A tryptophan, set in a loop just ahead of a long helix, marks one end of the binding site on the bacterial phenylpyruvate tautomerase PptA. The site runs along this helix and across to the end of a neighbouring one, mixing small nonpolar patches with polar and charged side chains.

The target sequence is: MPLARIETRRVWAPEQVQAIIEAIYQAQREALKVPEDDRQIRFYSLPPEHFHVPPGKSENYTLVEITLFAGRSVDAKRALYSAIVRNLGALGIAANDVLVVVHEAPLENWGIRGGQAACDVELGFRLDV

The starting design, a 75-residue minibinder, is: SEHTEFIKKLQRGDKEIKAFYDKQYDRYFLLLYDENGRVGAAGSVDAKGKSDEEVIKLQEKVADQVYEYYLELNQ

Modelled complex:
């Protein structure tokens, strides 16, 4: 159950926002084997004066923060980063303008299904891939 | 939006791919729509420095790639 937050330094058109969201979602499906429609993605545009970046970054700079259940392999994370960069590259966002950060939380730190700890419920998918 | 314009539809199998032109960045965005009307895959073509013929050929190529990627993830 990944949670993604996308922050950009420019205003994208509605169609482009949908394409960027889909790029992240498809990367999650490919790398993490996320079930269809397990889509929890928030998109935010920030003005450049509120979104400072290191030298060499463009107006297309895109920060992707993804919160995961703990236990994903390093290989799955590598695949996730690579797929995100590839998919955003297909939309004209250069690799140098993409930063991905993963936050992991153990199952007991997730309140799901009406207030249950994730460690106390049966999950329908594998976490160790 | 003020800077994007719908251009055309490209059909791949039973899926519709819409091309939108972004005037600000001289780039075409190709969005595949699924049966629920949601974007299911996307790609783009950089038009800068390219002839109309080159752009049209790239649009067809990217549409194929977008469709293939969509199929891989939804089979």
């Amino acid at each position: 159950m990944p949670l993604a937050r996308i922050e950009t330094r420019r205003v994208w058109a509605p169609e482009q926002v949908q394409a960027i969201i889909e790029a992240i979602y498809q990367a999650q499906r490919e790398a993490l084997k996320v079930p269809e429609d397990d889509r929890q993605i928030r998109f935010y545009s920030l003005p450049p004066e509120h979104f400072h970046v290191p030298p060499g970054k463009s107006e297309n700079y895109t920060l992707v923060e993804i919160t995961l259940f703990a236990g994903r392999s390093v290989d799955a994370k590598r695949a996730l980063y690579s797929a995100i960069v590839r998919n955003l590259g297909a939309l004209g966002i250069a690799a140098n303008d993409v930063l991905v950060v993963v936050h992991e939380a153990p199952l007991e730190n997730w309140g799901i299904r009406g207030g249950q700890a994730a460690c106390d419920v049966e999950l329908g998918f594998r976490l160790d891939v | 939006s003020e800077h994007t314009e719908f251009i055309k539809k490209l059909q791949r199998g039973d899926k519709e791919i819409k091309a939108f032109y972004d005037k600000q960045y001289d780039r075409y965005f190709l969005l595949l729509y699924d049966e629920n009307g949601r974007v299911g895959a996307a790609g783009s073509v950089d038009a800068k420095g390219k002839s109309d013929e080159e752009v049209i050929k790239l649009q067809e190529k990217v549409a194929d790639q977008v469709y293939e990627y969509y199929l891989e993830l939804n089979q």

All structures and outcomes described here come from computational prediction and assessment of the interface, not from measurement.

The binder lays its sheet across the target: Phe29, Leu31 and Ala42 rest on a surface formed by target Glu15, Gln16, Ala19 and Leu91, while Tyr69 and Leu73 on the binder's helix meet target Gln26 and Glu30. Each variant is compared with its parent, the best design up to that point. All mutations are in the binder.

Mutating glycine 40 to isoleucine leaves predicted binding about the same. The glycine's backbone hydrogen bond to target Gln26 gives way to glancing contact with Glu22 and Gln26, so the branched side chain seems to fit without adding much. The starting design remains the parent.

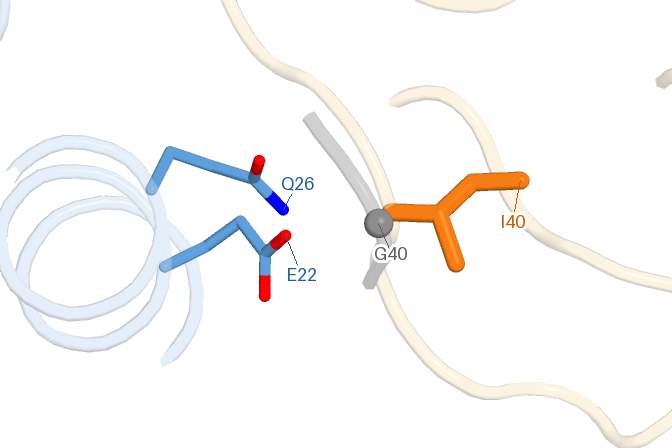
Glycine 40 to isoleucine beside target Glu22 and Gln26, with the old side chain gray, the new one orange and target residues blue. Each close-up shows one of several predicted models, with close polar atoms joined by dashes; the text follows the consensus of the predictions, so the two can differ.

With phenylalanine 29 changed to histidine, the variant is predicted to bind far worse and has no reliable pose. The phenylalanine, on the third strand, lies against target Gln16 and Leu91. A smaller, more polar ring is probably a poor cover for the leucine.

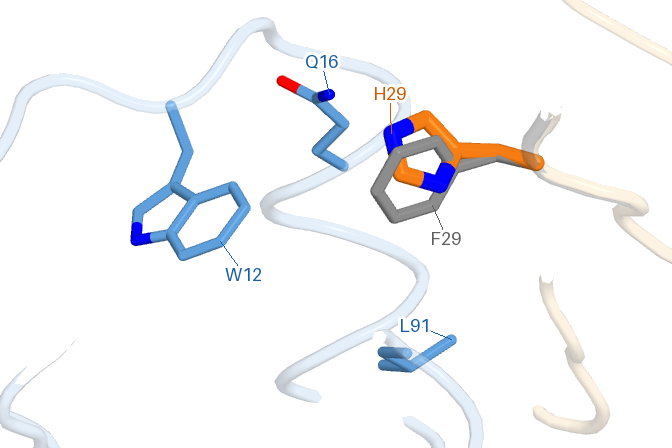
Phenylalanine 29 to histidine, overlaid on the parent's pose, near target Trp12, Gln16 and Leu91.

Combining phenylalanine 20 to histidine, glycine 40 to asparagine, glycine 43 to glutamate and leucine 73 to arginine makes predicted binding much weaker. The model cannot place the binder with confidence. Phe20 had packed against target Glu15, and Leu73 against Gln26 and Glu30, while the new glutamate brings charge toward target Ala90 and Leu91. Any of these changes could be responsible.

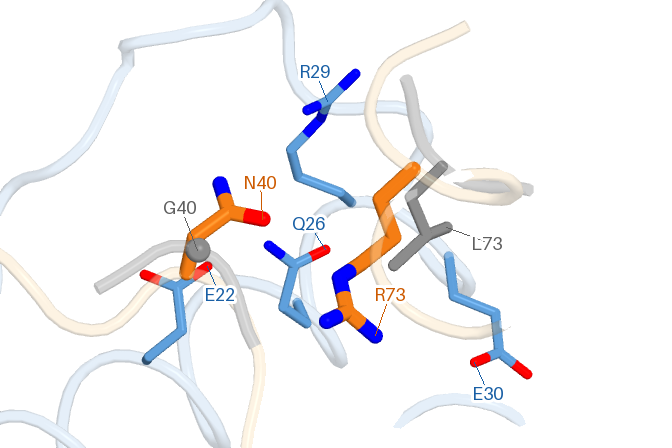
Leucine 73 to arginine and glycine 40 to asparagine, overlaid on the parent's pose, near target Glu22, Gln26, Arg29 and Glu30.

Phenylalanine 29 to threonine, leucine 31 to arginine, arginine 38 to aspartate and alanine 41 to lysine together also give far weaker predicted binding and an uncertain pose. The variant removes nonpolar groups covering target Leu91 and Ala19, and reverses the charge that paired with target Asp37. These effects cannot be separated.

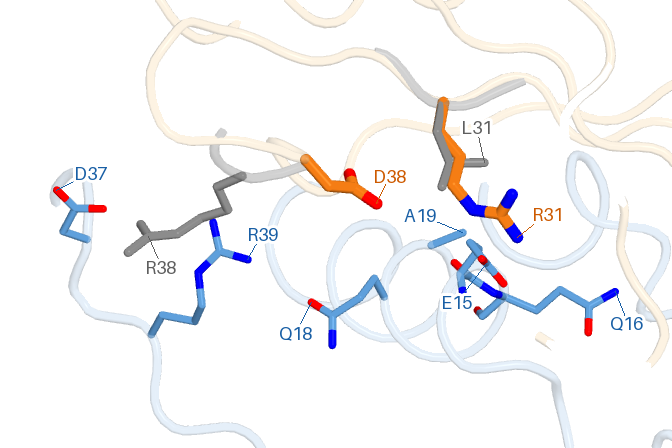
Leucine 31 to arginine and arginine 38 to aspartate, overlaid on the parent's pose, near target Glu15, Ala19, Asp37 and Arg39.

A variant carrying valine 39 to alanine, glycine 43 to alanine, tyrosine 69 to phenylalanine and leucine 73 to glutamine is predicted to bind much worse, again without a dependable pose. It shortens the side chain touching target Gln18 and Glu22 and deletes the hydroxyl of Tyr69, a residue hydrogen-bonded to target Glu30, Arg86 and Asn87. The losses may be cumulative.

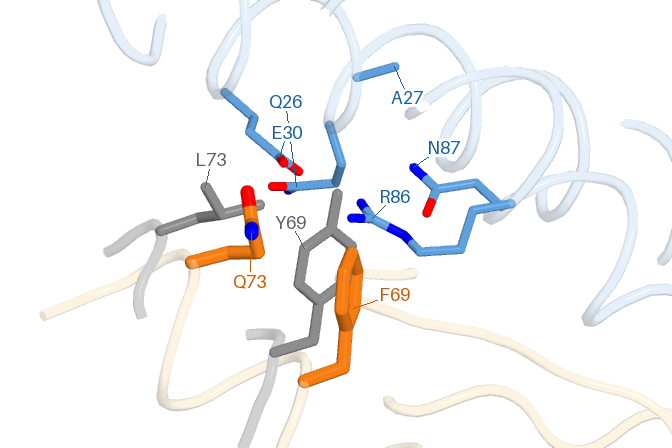
Tyrosine 69 to phenylalanine and leucine 73 to glutamine near target Gln26, Glu30, Arg86 and Asn87.

Lengthening aspartate 22 to glutamate weakens predicted binding. This second-strand residue keeps its salt bridge to target Arg10 but loses its hydrogen bond to Gln16, and the pose shifts. Binder Arg27 gains a salt bridge to target Glu59 but approaches the like-charged Arg10, and binder Phe29 slips off target Leu91. The shorter acid appears better matched to the spacing.

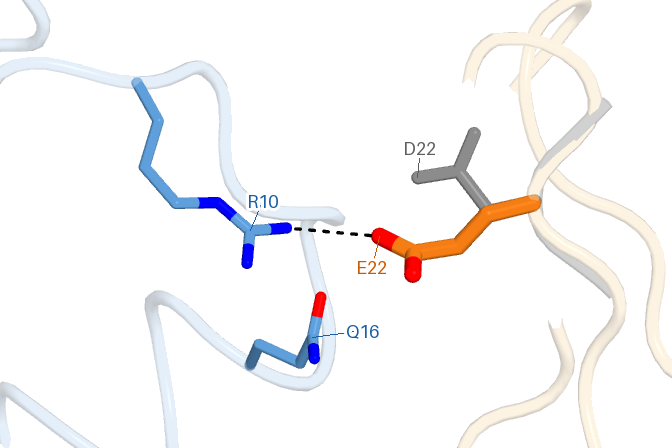
Aspartate 22 to glutamate near target Arg10 and Gln16, with the parent overlaid on the new pose.

Histidine 3 to leucine is predicted to bind better. The histidine, in the N-terminal loop, has no stable partner, whereas the leucine packs against target Ala13, plausibly shielding its methyl group from water. This variant becomes the parent.

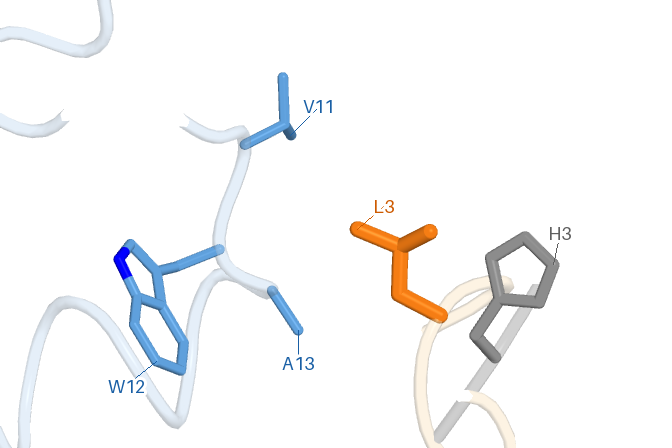
Histidine 3 to leucine beside target Val11, Trp12 and Ala13.

When lysine 48 to valine is paired with glutamate 68 to glutamine, predicted binding is stronger, and both mutations are carried forward. Neither the loop position nor the helix position steadily touches the target, before or after. Elsewhere, binder Leu3 gains contact with target Trp12 and binder Asn74 loses its hydrogen bond to target Arg29. The contacts offer no clear explanation.

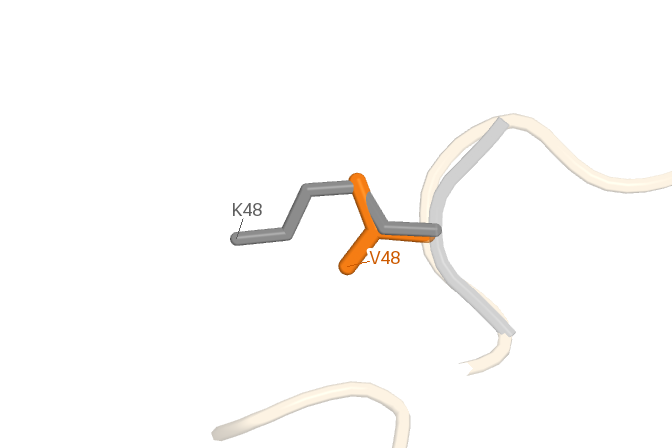
Lysine 48 to valine, with no target residue close enough to be drawn.

Serine 1 to tryptophan, arginine 38 to serine, glycine 40 to histidine and alanine 41 to histidine yield a variant predicted to bind far worse. Positions 1 and 38 make no lasting contact, and the histidines only graze target Glu22 and Gln26. The backbone hydrogen bond from position 40 disappears, and binder Tyr69 stops packing against target Gln26 and Asn87, suggesting a wider loosening of this side.

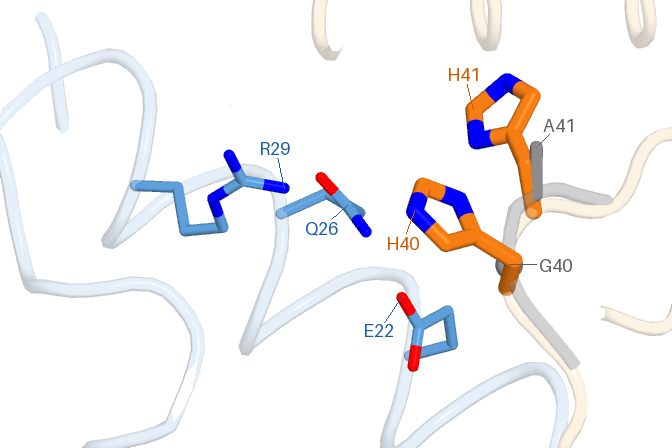
Glycine 40 to histidine and alanine 41 to histidine near target Glu22, Gln26 and Arg29.

Tyrosine 25 to phenylalanine with tyrosine 69 to lysine produces little change in predicted binding, and the parent stands. Loop residue 25 trades contacts with target Arg10 and Glu59 for packing against Trp12, Asn60 and Gly92. Lys69 merely brushes target Asn87, giving up the tyrosine's hydrogen bonds. New packing may offset that loss, but in this pairing Tyr69 is dispensable.

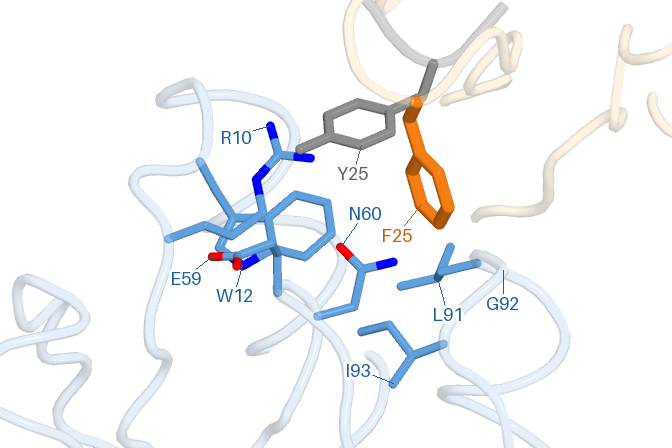
Tyrosine 25 to phenylalanine among target Arg10, Trp12, Glu59, Asn60 and Gly92.

For arginine 38 to glutamine alone, predicted binding is far weaker and no trustworthy pose emerges. In this parent the loop arginine lies against the like-charged target Arg39, without its original salt bridge to Asp37, so removing the charge might have been expected to help. The contacts do not account for the result, although attraction to target acids in the vicinity could contribute.

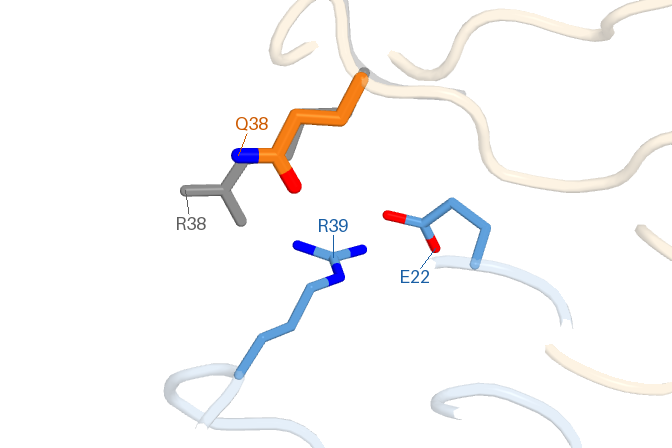
Arginine 38 to glutamine, overlaid on the parent's pose, near target Glu22 and Arg39.

Alanine 41 to leucine with alanine 42 to valine is predicted to bind much worse, leaving the binder's placement unresolved. On the fourth strand, Ala41 just reaches target Gln26 and Ala42 sits against target Ala19. Such a close approach may leave little room for branched side chains.

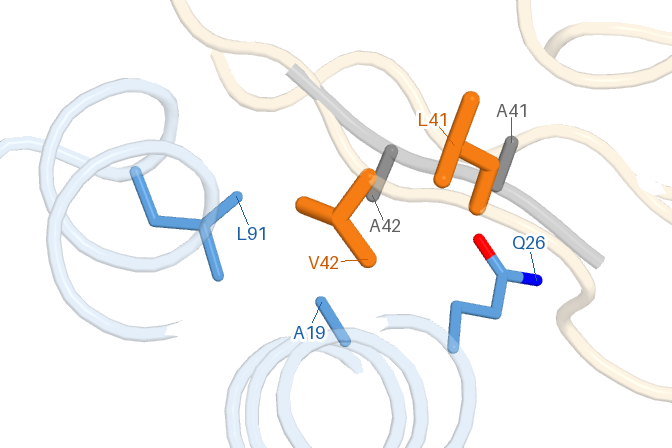
Alanine 41 to leucine and alanine 42 to valine, overlaid on the parent's pose, near target Ala19, Gln26 and Leu91.

Introducing phenylalanine 20 to asparagine and alanine 41 to asparagine sharply weakens predicted binding, and the pose is again uncertain. The ring that rested on target Glu15 is gone, and a larger, polar group occupies position 41. Lost packing, crowding or both could be at work.

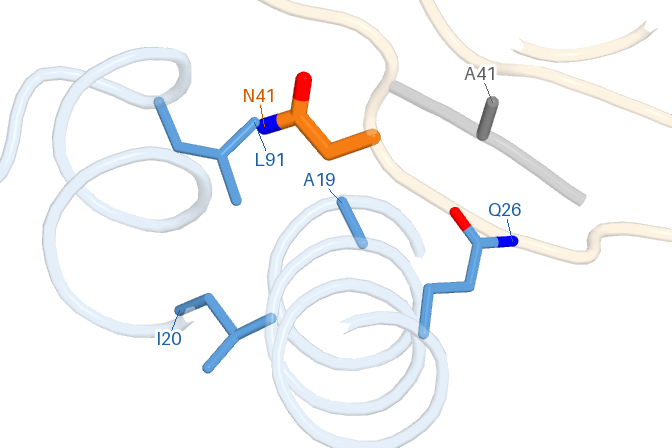
Alanine 41 to asparagine, overlaid on the parent's pose, near target Ala19, Ile20, Gln26 and Leu91.

After arginine 38 to lysine and glycine 40 to alanine, predicted binding is much weaker. Lys38 finds no steady partner, Ala40 lacks the backbone hydrogen bond to target Gln26, and binder Leu3 leaves target Trp12. Since isoleucine was tolerated at position 40, size there is an unlikely cause; positive charge alone may not substitute for Arg38.

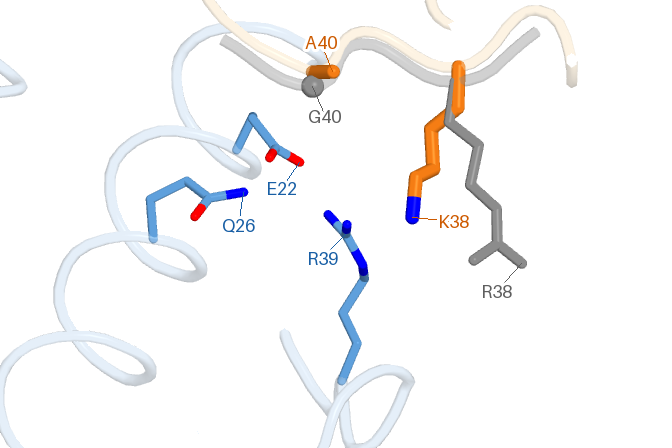
Arginine 38 to lysine and glycine 40 to alanine near target Glu22, Gln26 and Arg39.

The combination of threonine 4 to valine, phenylalanine 29 to tryptophan, glycine 40 to isoleucine and isoleucine 56 to alanine is predicted to bind better and becomes the parent. Trp29 keeps the phenylalanine's contacts with target Trp12, Gln16 and Leu91 and extends to Ala19 and Ile20. Val4 replaces a hydrogen bond to target Glu15 with packing, Ile40 retains the backbone bond to Gln26, and Ala56 stays clear of the target. Binder Asp22 loses its salt bridge to target Arg10, while binder Arg27 gains contact with target Leu91. Fuller coverage by the indole is an attractive explanation, but it is not tested alone.

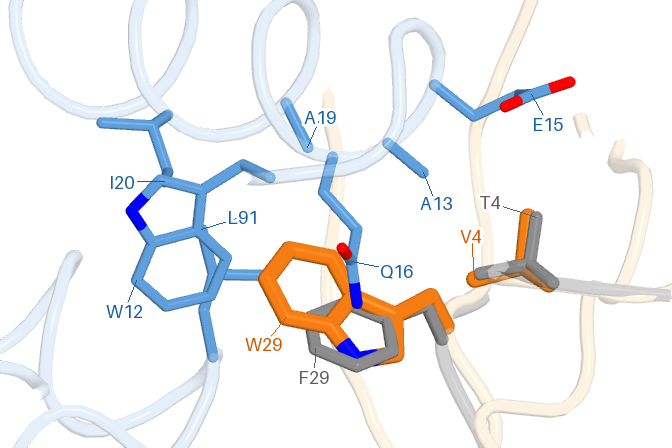
Phenylalanine 29 to tryptophan and threonine 4 to valine near target Trp12, Ala13, Glu15, Gln16, Ala19, Ile20 and Leu91.

Arginine 27 to methionine, arginine 38 to threonine, valine 39 to leucine and leucine 73 to valine give far weaker predicted binding, with no settled pose. They alter packing against target Leu91, Gly92, Gln18, Glu22 and Glu30. Losing Arg38, already costly by itself, may be sufficient.

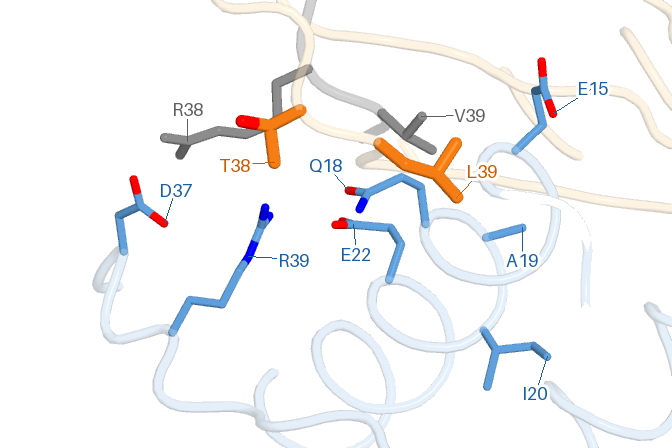
Valine 39 to leucine and arginine 38 to threonine, overlaid on the parent's pose, near target Gln18, Glu22, Asp37 and Arg39.

The best design overall therefore carries Leu3, Val4, Trp29, Ile40, Val48, Ala56 and Gln68. It is predicted to bind far better than the starting design, with a confidently modelled interface.

Its sequence is: SELVEFIKKLQRGDKEIKAFYDKQYDRYWLLLYDENGRVIAAGSVDAVGKSDEEVAKLQEKVADQVYQYYLELNQ

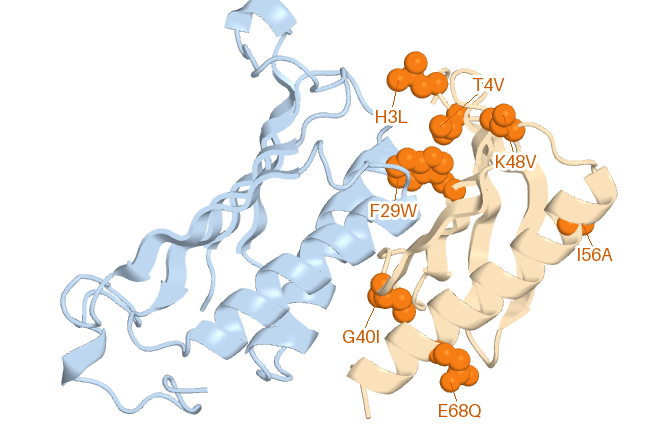
The final complex, with the target pale blue, the binder pale orange and side chains that differ from the start as orange spheres.

Against this target, the predictions favor a large, hydrophobic aromatic residue at binder position 29, covering the patch between target Trp12, Ile20 and Leu91, and nonpolar residues at 3 and, less certainly, 4 over target Ala13. They favor aspartate over glutamate at 22, facing target Gln16, and arginine at 38, whose every replacement accompanies much weaker predicted binding. Evidence from combined mutations supports keeping alanines at 41 and 42 and nonpolar packing at 20, 31, 39 and 73. Position 40 accepts glycine or isoleucine, and the tyrosines at 25 and 69 can be replaced together. The changes to avoid are a small or polar residue at 29, the loss of Arg38 and, probably, added bulk at 41 and 42, where the binder's sheet runs close to the target helix.